Interviewer: How does the starting design sit on its target, a STAS domain-containing protein?

The target is: MSQQSEILHLHGPLTIKTITNVRDIVQVYLQEAASRNHALIIDIDSGEEIDLTLPQLLLSARQTAARAGVAVTLSKPADGNFLIVLQRAGLLGGDRQEDSFWLEGKAA

The starting minibinder, 84 residues long, is: VKISEEELLRLADYIEENFNEDDLDFDDEFFDEESFEQLYSIVKALLERDFDDDDYDLIIEALWFILTFFGPPYFREAIRRLRA

This is the structural model for those sequences.
Amino acid sequence: MSQQSEILHLHGPLTIKTITNVRDIVQVYLQEAASRNHALIIDIDSGEEIDLTLPQLLLSARQTAARAGVAVTLSKPADGNFLIVLQRAGLLGGDRQEDSFWLEGKAA
Amino acid sequence: VKISEEELLRLADYIEENFNEDDLDFDDEFFDEESFEQLYSIVKALLERDFDDDDYDLIIEALWFILTFFGPPYFREAIRRLRA
């Protein structure tokens, strides 16, 4: 069954230097999605500088969102610098639910 | 080559020596104990595999994240578990 969705576009460097601001934005969108019974779609500008803090934030957000009944998905399969950091960190290469999260996208 | 206990303790010391207290941003509504356990498992998996010098930045990034958003007690707990 399809829900309405909130779409969050993440821009700028997505690294340890910026991740606290990124967390604040994600938290606001999660709160809005929960209050409206919407899903949350996260659109990552994968041409930006990205380090491991972004995947860590997204996993935490997804877990917190699940307790509030909010599905969190990516707008597209991970690519670019995002895919590179996922590969380097060993977050790809299983058949677990997490691989589906990174490699399957849902258009808004 | 897997990280040794001595190397882990050196990384932990490096992170604590270079961490700016102004960067702490505890948020237990967003980062709860279930999130800590999930992130801990990522760090543990990184440390249990063979990696090269280029992979140390990943470990630093993962541990800095825990220190920043979960705070020093959780950071010290993560290090304690990784040594066990």
């Amino acid at each position: 069954m399809s829900q309405q969705s909130e779409i969050l576009h993440l821009h700028g460097p997505l690294t340890i230097k910026t991740i606290t601001n990124v967390r604040d934005i994600v938290q606001v969108y999660l709160q809005e999605a929960a209050s409206r019974n919407h899903a949350l779609i996260i659109d990552i500008d994968s041409g930006e500088e990205i380090d491991l803090t972004l995947p860590q934030l997204l996993l935490s957000a997804r877990q917190t969102a699940a307790r509030a009944g909010v599905a969190v998905t990516l707008s597209k399969p991970a690519d670019g610098n995002f895919l590179i950091v996922l590969q380097r960190a060993g977050l790809l290469g299983g058949d677990r639910q997490e691989d589906s999260f990174w490699l399957e996208g849902k258009a808004a | 080559v897997k990280i040794s206990e001595e190397e882990l303790l050196r990384l932990a010391d490096y992170i604590e020596e270079n961490f700016n207290e102004d960067d702490l941003d505890f948020d237990d509504e967003f980062f709860d104990e279930e999130s800590f356990e999930q992130l801990y498992s990522i760090v543990k998996a990184l440390l249990e595999r063979d990696f090269d010098d280029d992979d140390y930045d990943l470990i630093i990034e993962a541990l800095w994240f825990i220190l920043t958003f979960f705070g020093p007690p959780y950071f010290r707990e993560a290090i304690r578990r990784l040594r066990a």

Designer: All structures and binding outcomes here are computed predictions, not measured results. The binder uses its second and third helices and a loop. The loop lays Phe30 and Phe31 against target Arg23 and Leu57. Helix 2 reaches target Gln56, Ala89 and Leu91, while helix 3 covers target Ile16, Ile19, Leu52 and Thr53. Residues belong to the binder unless labelled as the target's.

Interviewer: What does the opening round, p.Leu39Phe/p.Leu46Phe/p.Asp57Glu, do?

Designer: In helix 2, Leu39 rests on target Gln56 and Leu46 on target Ala89; Asp57 has no stable partner. The calculation disfavors the set. Both rings keep those contacts and Phe46 adds target Arg88, but Glu61 loses its hydrogen bond to the target's Leu52 backbone. The extra bulk may disturb neighboring helix 3.

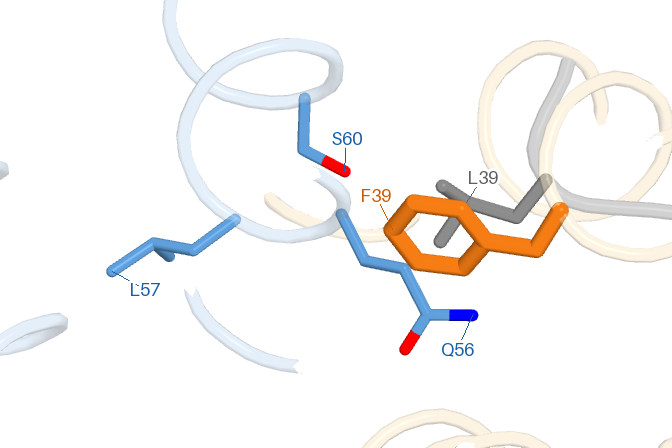
Shown is p.Leu39Phe near target Gln56 and Ser60, with the old side chain gray, the new orange and target residues blue. Dashes in these pictures mark polar contacts in a single prediction; the text follows the consensus of the predictions, so the two can differ.

Interviewer: And p.Phe31Pro/p.Glu61Phe/p.Phe65Trp?

Designer: Phe31 touches target Arg23, Leu57 and Ser60. In helix 3, Glu61 meets target Asp51 and Leu52, and Phe65 covers target Thr53, Gln56 and Leu57. The predicted effect is strongly negative. No reliable placement emerges, perhaps because proline constrains the loop while larger rings crowd the helix.

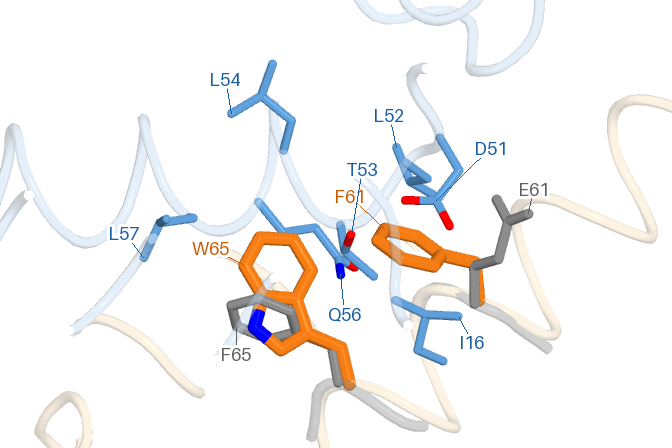
Here p.Glu61Phe/p.Phe65Trp is overlaid on the earlier pose, near target Asp51, Leu52 and Gln56.

Interviewer: What about p.Glu29Asp/p.Glu61Gln?

Designer: Loop residue Glu29 only grazes the target, and Glu61 sits near the like charge of target Asp51. This pair is predicted to be beneficial and becomes the running best. Asp29 makes a backbone hydrogen bond with target Arg67, and Asp28 gains a bond to target Gln27. Gln61 keeps glutamate's packing and hydrogen bond without its charge, plausibly easing repulsion, though neither substitution is tested alone.

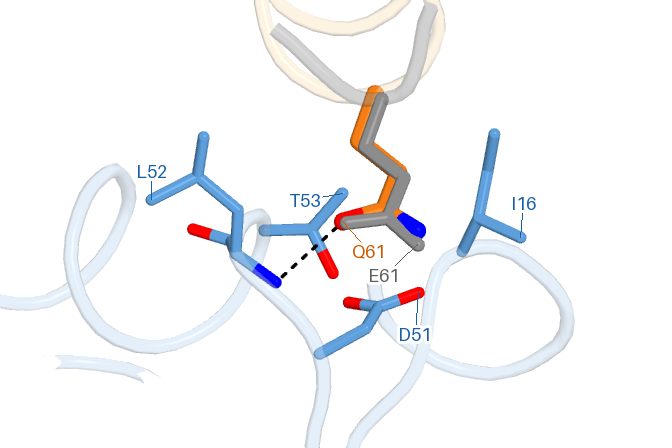
The view shows p.Glu61Gln beside target Asp51 and Leu52.

Interviewer: How does p.Asp28Ser/p.Asp54Glu/p.Phe69Met compare with that?

Designer: Asp28 engages target Arg23 and Gln27. In helix 3, Asp54 has a backbone hydrogen bond with target Arg88, and Phe69 covers target Ile19, Thr20 and Arg23. The round is predicted to be neutral and is not kept. Ser28 disengages and Asp25 loses its salt bridge, but Glu54 and Met69 preserve their predecessors' contacts, which may suffice.

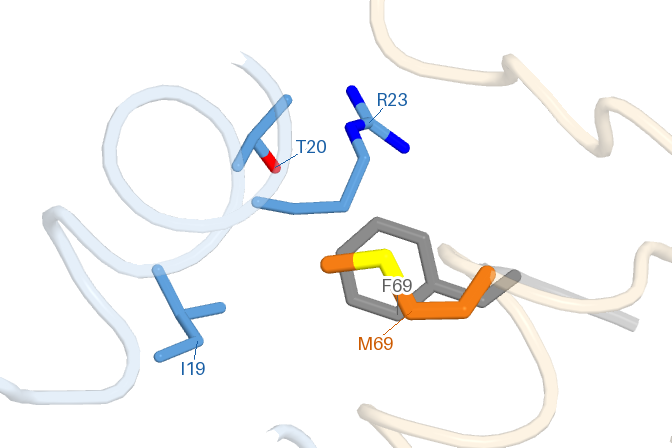
Target Ile19, Thr20 and Arg23 appear with p.Phe69Met.

Interviewer: What happens with p.Phe30Glu/p.Ala62His?

Designer: Phe30 nestles among target residues including Val26, Leu30, Leu57 and Ala61; Ala62, in helix 3, has a backbone hydrogen bond with target Gln56. The calculation strongly disfavors the pair. The binder has no dependable position, possibly because a charge enters a greasy patch and histidine needs more room than alanine.

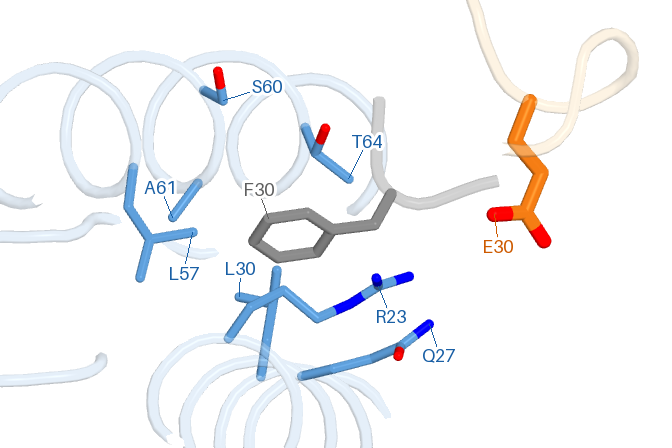
Overlaid on the earlier pose, p.Phe30Glu appears with target Leu30, Leu57 and Ala61.

Interviewer: And p.Phe30Asn/p.Arg49Glu?

Designer: Phe30 fills that patch, while loop residue Arg49 hydrogen-bonds to the target's Arg88 backbone. This is predicted to be highly deleterious. The docking is uncertain, but asparagine offers little nonpolar surface, and glutamate cannot donate arginine's hydrogen bond, so either could contribute.

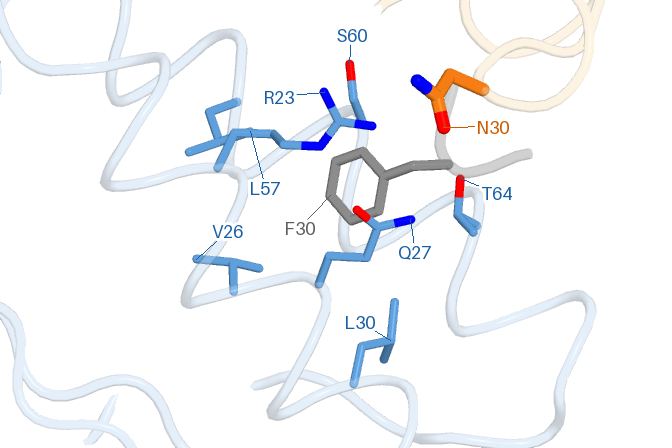
Target Val26, Leu30 and Leu57 frame p.Phe30Asn, superimposed on the earlier pose.

Interviewer: What of p.Phe30His/p.Phe65Met?

Designer: Both phenylalanines touch target Leu57, one from the loop and one from helix 3. The predicted effect is again very negative, with no trustworthy arrangement. Making one ring more polar and removing the other may undermine their shared hydrophobic contact.

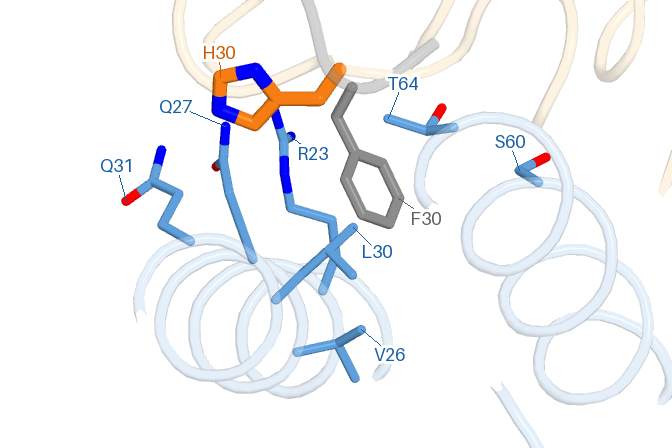
On the earlier pose, p.Phe30His is drawn near target Val26, Gln27 and Leu30.

Interviewer: How about p.Phe30Tyr/p.Glu34Tyr/p.Ala62Arg?

Designer: Alongside the Phe30 patch and Ala62's bond with target Gln56, this alters helix 2's Glu34, which hydrogen-bonds to target Gln63. It is heavily disfavored by the calculation. No clear complex forms; the added hydroxyl at 30 or the bulk at 34 and 62 might not fit.

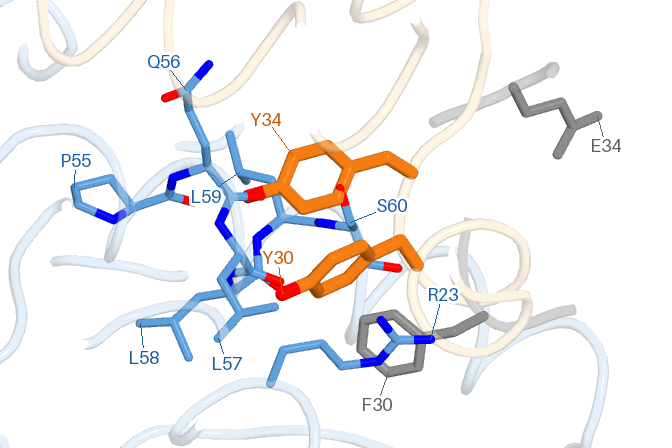
An overlay on the earlier pose shows p.Phe30Tyr/p.Glu34Tyr with target Arg23, Leu57 and Ser60.

Interviewer: What does p.Phe31Ile/p.Leu46Tyr do?

Designer: Phe31 lies against target Arg23, Leu57 and Ser60, and Leu46 against target Ala89. The pair is predicted to be severely deleterious, leaving the placement unresolved. Branched isoleucine may be a poor replacement for a flat ring, or tyrosine too large at 46.

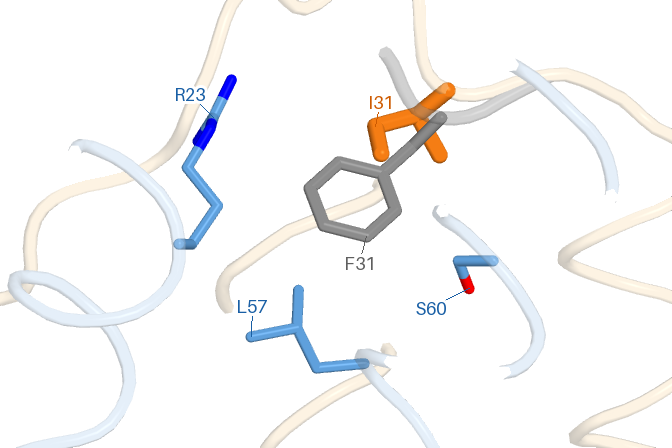
Here p.Phe31Ile is laid onto the earlier pose beside target Arg23, Leu57 and Ser60.

Interviewer: And p.Phe30Met/p.Gln38Arg/p.Leu39Asn?

Designer: Phe30 occupies its nonpolar patch; in helix 2, Gln38 touches target Leu59, and Leu39 target Gln56 and Leu59. The calculation favors this set, which joins the running best. Met30 fits against target Arg23, Gln27, Ala61 and Thr64. Arg38 forms a salt bridge with target Glu98, Asn39 hydrogen-bonds to target Gln56, and Ser35 gains bonds to target Ser60 and Gln63. Flexible methionine probably preserves enough packing while helix 2 gains polar partners, but the contributions cannot be separated.

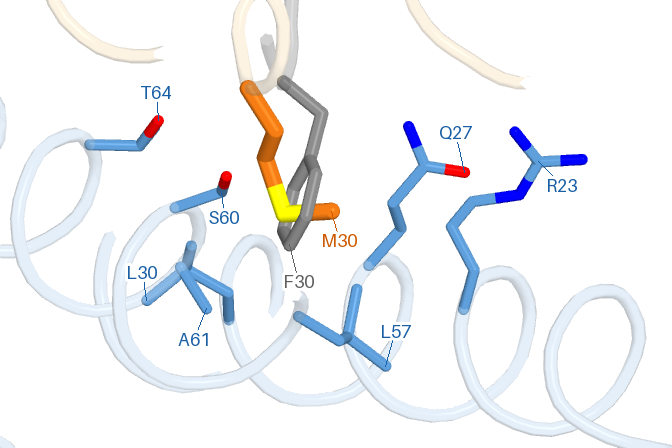
The view shows p.Phe30Met among target Arg23, Gln27, Ala61 and Thr64.

Interviewer: From there, what about p.Leu46Trp/p.Trp64Asp?

Designer: Leu46 meets target Ala89, and Trp64, in helix 3, covers target Ile16, Ile19 and Thr53. The predicted effect is sharply negative. The binder shifts: Trp46 finds no lasting contact, Asp64 only brushes target Leu52, and Asp28 loses its partners. A small acid presumably cannot replace a broad ring over isoleucines, though Trp46 may share the blame.

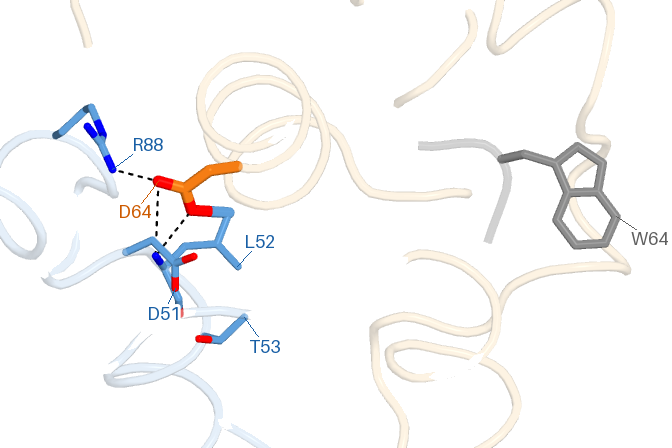
With the old binder laid onto the new pose, p.Trp64Asp appears near target Asp51, Leu52 and Thr53.

Interviewer: How does p.Ser35Ala/p.Asp55Glu/p.Leu58Val fare?

Designer: Ser35 bonds to target Ser60 and Gln63. In helix 3, Asp55 pairs with target Arg88, and Leu58 touches target Leu52 and Arg88. These conservative substitutions are strongly disfavored by the calculation, yielding no credible docking. Losing a hydroxyl and changing two side-chain lengths may spoil a close fit.

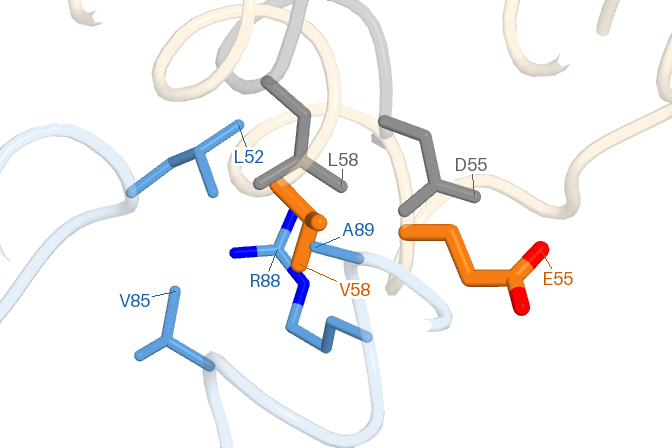
Target Leu52, Val85 and Arg88 accompany p.Asp55Glu/p.Leu58Val, overlaid on the earlier pose.

Interviewer: And p.Met30Gln/p.Ile42Ala/p.Leu46Val?

Designer: Met30 lies by target Ala61, Ile42 on target Leu91, and Leu46 on target Ala89. The round is predicted to be highly deleterious. The binder cannot be placed reliably, probably because the loop and helix 2 lose hydrophobic surface together.

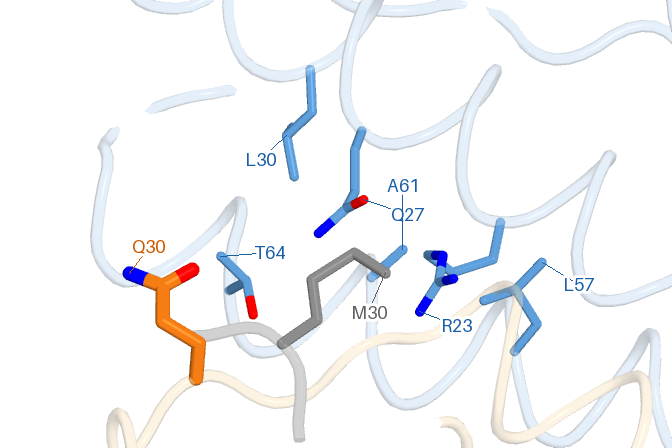
Superimposed on the earlier pose, p.Met30Gln sits near target Leu30, Ala61 and Thr64.

Interviewer: What comes of p.Ala45Gly/p.Phe69Met?

Designer: Ala45, in helix 2, has no regular partner; Phe69 covers target Ile19, Thr20 and Arg23. The predicted effect is neutral, so the running best stands. Asp28 and Met30 lose contacts with target Arg23, but Met69 again covers the same residues, suggesting that this position needs no ring.

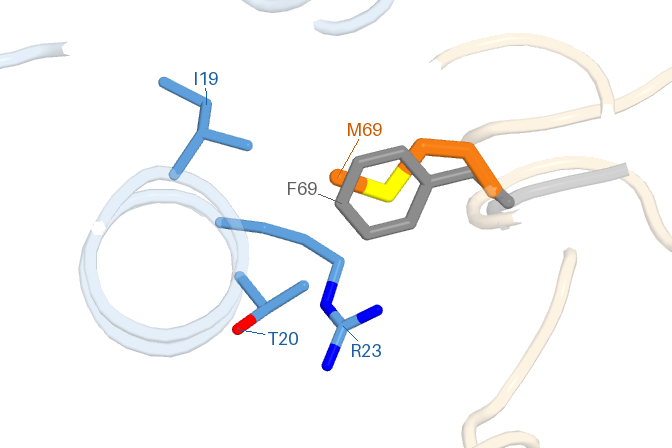
Shown is p.Phe69Met against target Ile19, Thr20 and Arg23.

Interviewer: What about p.Asp55Ala/p.Ala62Met/p.Phe69Lys?

Designer: Asp55 pairs with target Arg88, Ala62 adjoins target Gln56, and Phe69 reaches target Arg23. The calculation disfavors this heavily and gives no settled complex. A deleted salt bridge, crowding at 62 and a positive lysine beside arginine are all plausible causes.

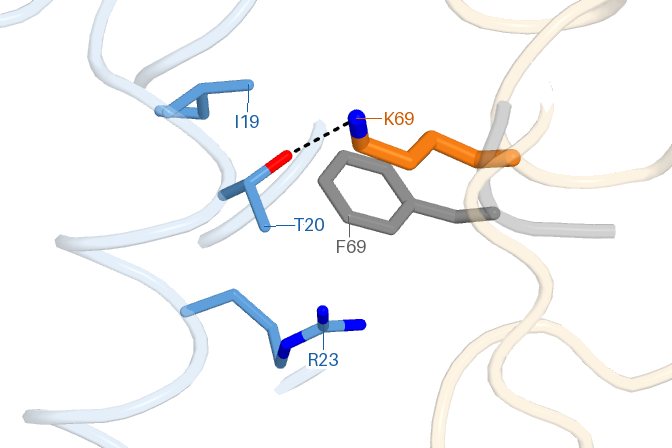
Target Ile19, Thr20 and Arg23 are drawn with p.Phe69Lys.

Interviewer: And p.Leu24Ala/p.Asp28Ser?

Designer: In the loop, Leu24 makes no consistent target contact, while Asp28 has a salt bridge with target Arg23 and a hydrogen bond to target Gln27. The pair is predicted to be neutral and is not carried forward. Ser28 keeps the hydrogen bond and Asn39 gains packing against target Gln56, so the salt bridge appears dispensable.

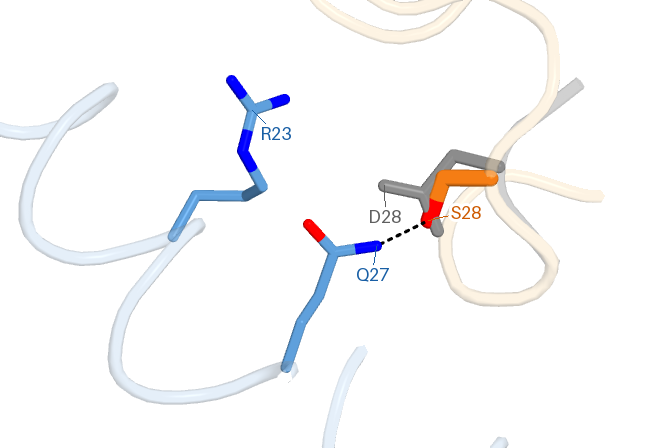
Here p.Asp28Ser appears beside target Arg23 and Gln27.

Interviewer: How about p.Ser35Gly/p.Ile42Val/p.Phe70His?

Designer: Ser35 bonds to target Ser60 and Gln63, Ile42 rests on target Leu91, and helix 3's Phe70 skims target Ser60. The predicted effect is negative. Gly35 and Val42 scarcely reach the target, His70 has no firm contact, and Asn39 loses its hydrogen bond. Shorter side chains likely loosen helix 2's fit.

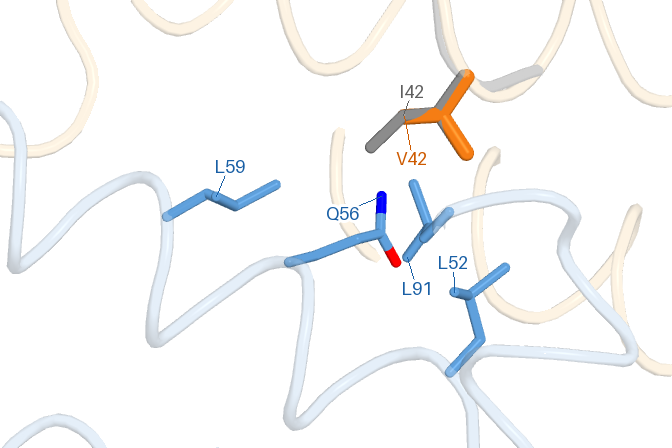
The view shows p.Ile42Val near target Leu52 and Leu91.

Interviewer: What does p.Asp28Phe/p.Phe65Trp do?

Designer: Asp28 engages target Arg23 and Gln27; Phe65 covers target Thr53, Gln56 and Leu57. This is predicted to be strongly deleterious. Both new rings touch the same partners, and Trp65 adds target Ile19. However, the polar bonds at 28 go, Phe31 leaves target Leu57, and Ser35 and Ala62 lose backbone hydrogen bonds. Larger rings may gain contact by displacing their neighbors.

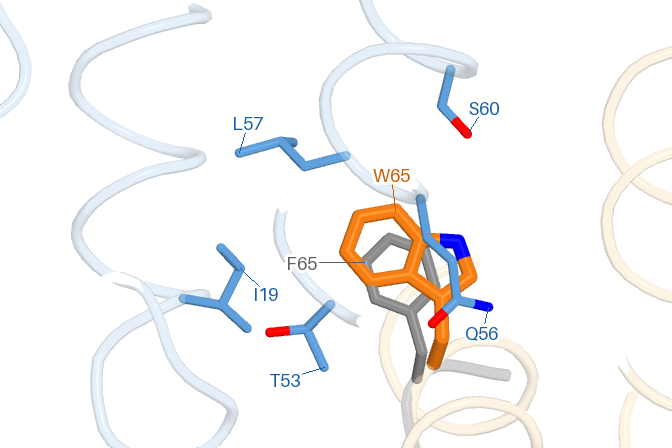
Target Ile19, Thr53, Gln56 and Leu57 surround p.Phe65Trp.

Interviewer: Which design is best overall?

Designer: The one carrying p.Glu29Asp/p.Phe30Met/p.Gln38Arg/p.Leu39Asn/p.Glu61Gln. The calculation strongly favors it over the start and models its interface with confidence.

Its sequence is: VKISEEELLRLADYIEENFNEDDLDFDDDMFDEESFERNYSIVKALLERDFDDDDYDLIIQALWFILTFFGPPYFREAIRRLRA

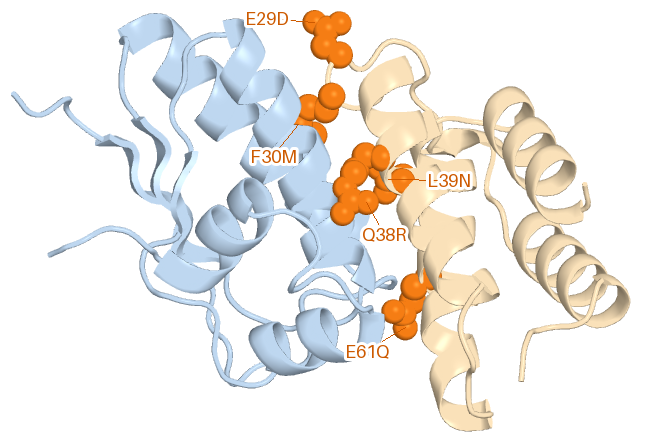
The final complex shows the target pale blue, the binder pale orange and side chains differing from the start as orange spheres.

Interviewer: So what does this target want from a binder?

Designer: The predictions favor a closely fitted hydrophobic center, though grouped substitutions make each position's role an inference. That means methionine or phenylalanine at 30, the rings of Phe31, Trp64 and Phe65, and aliphatic Ile42, Leu46 and Leu58. Position 69 accepts phenylalanine or methionine.

Around that center, they favor matched polar partners: Ser35 for target Ser60, Arg38 for target Glu98, Asn39 for target Gln56, uncharged Gln61 beside target Asp51, and aspartates near target Arg67 and Arg88. They disfavor sets that put polar groups at 30 or charge at 64 or 69, enlarge 46, 62 or 65, or trim 35, 42 or 58.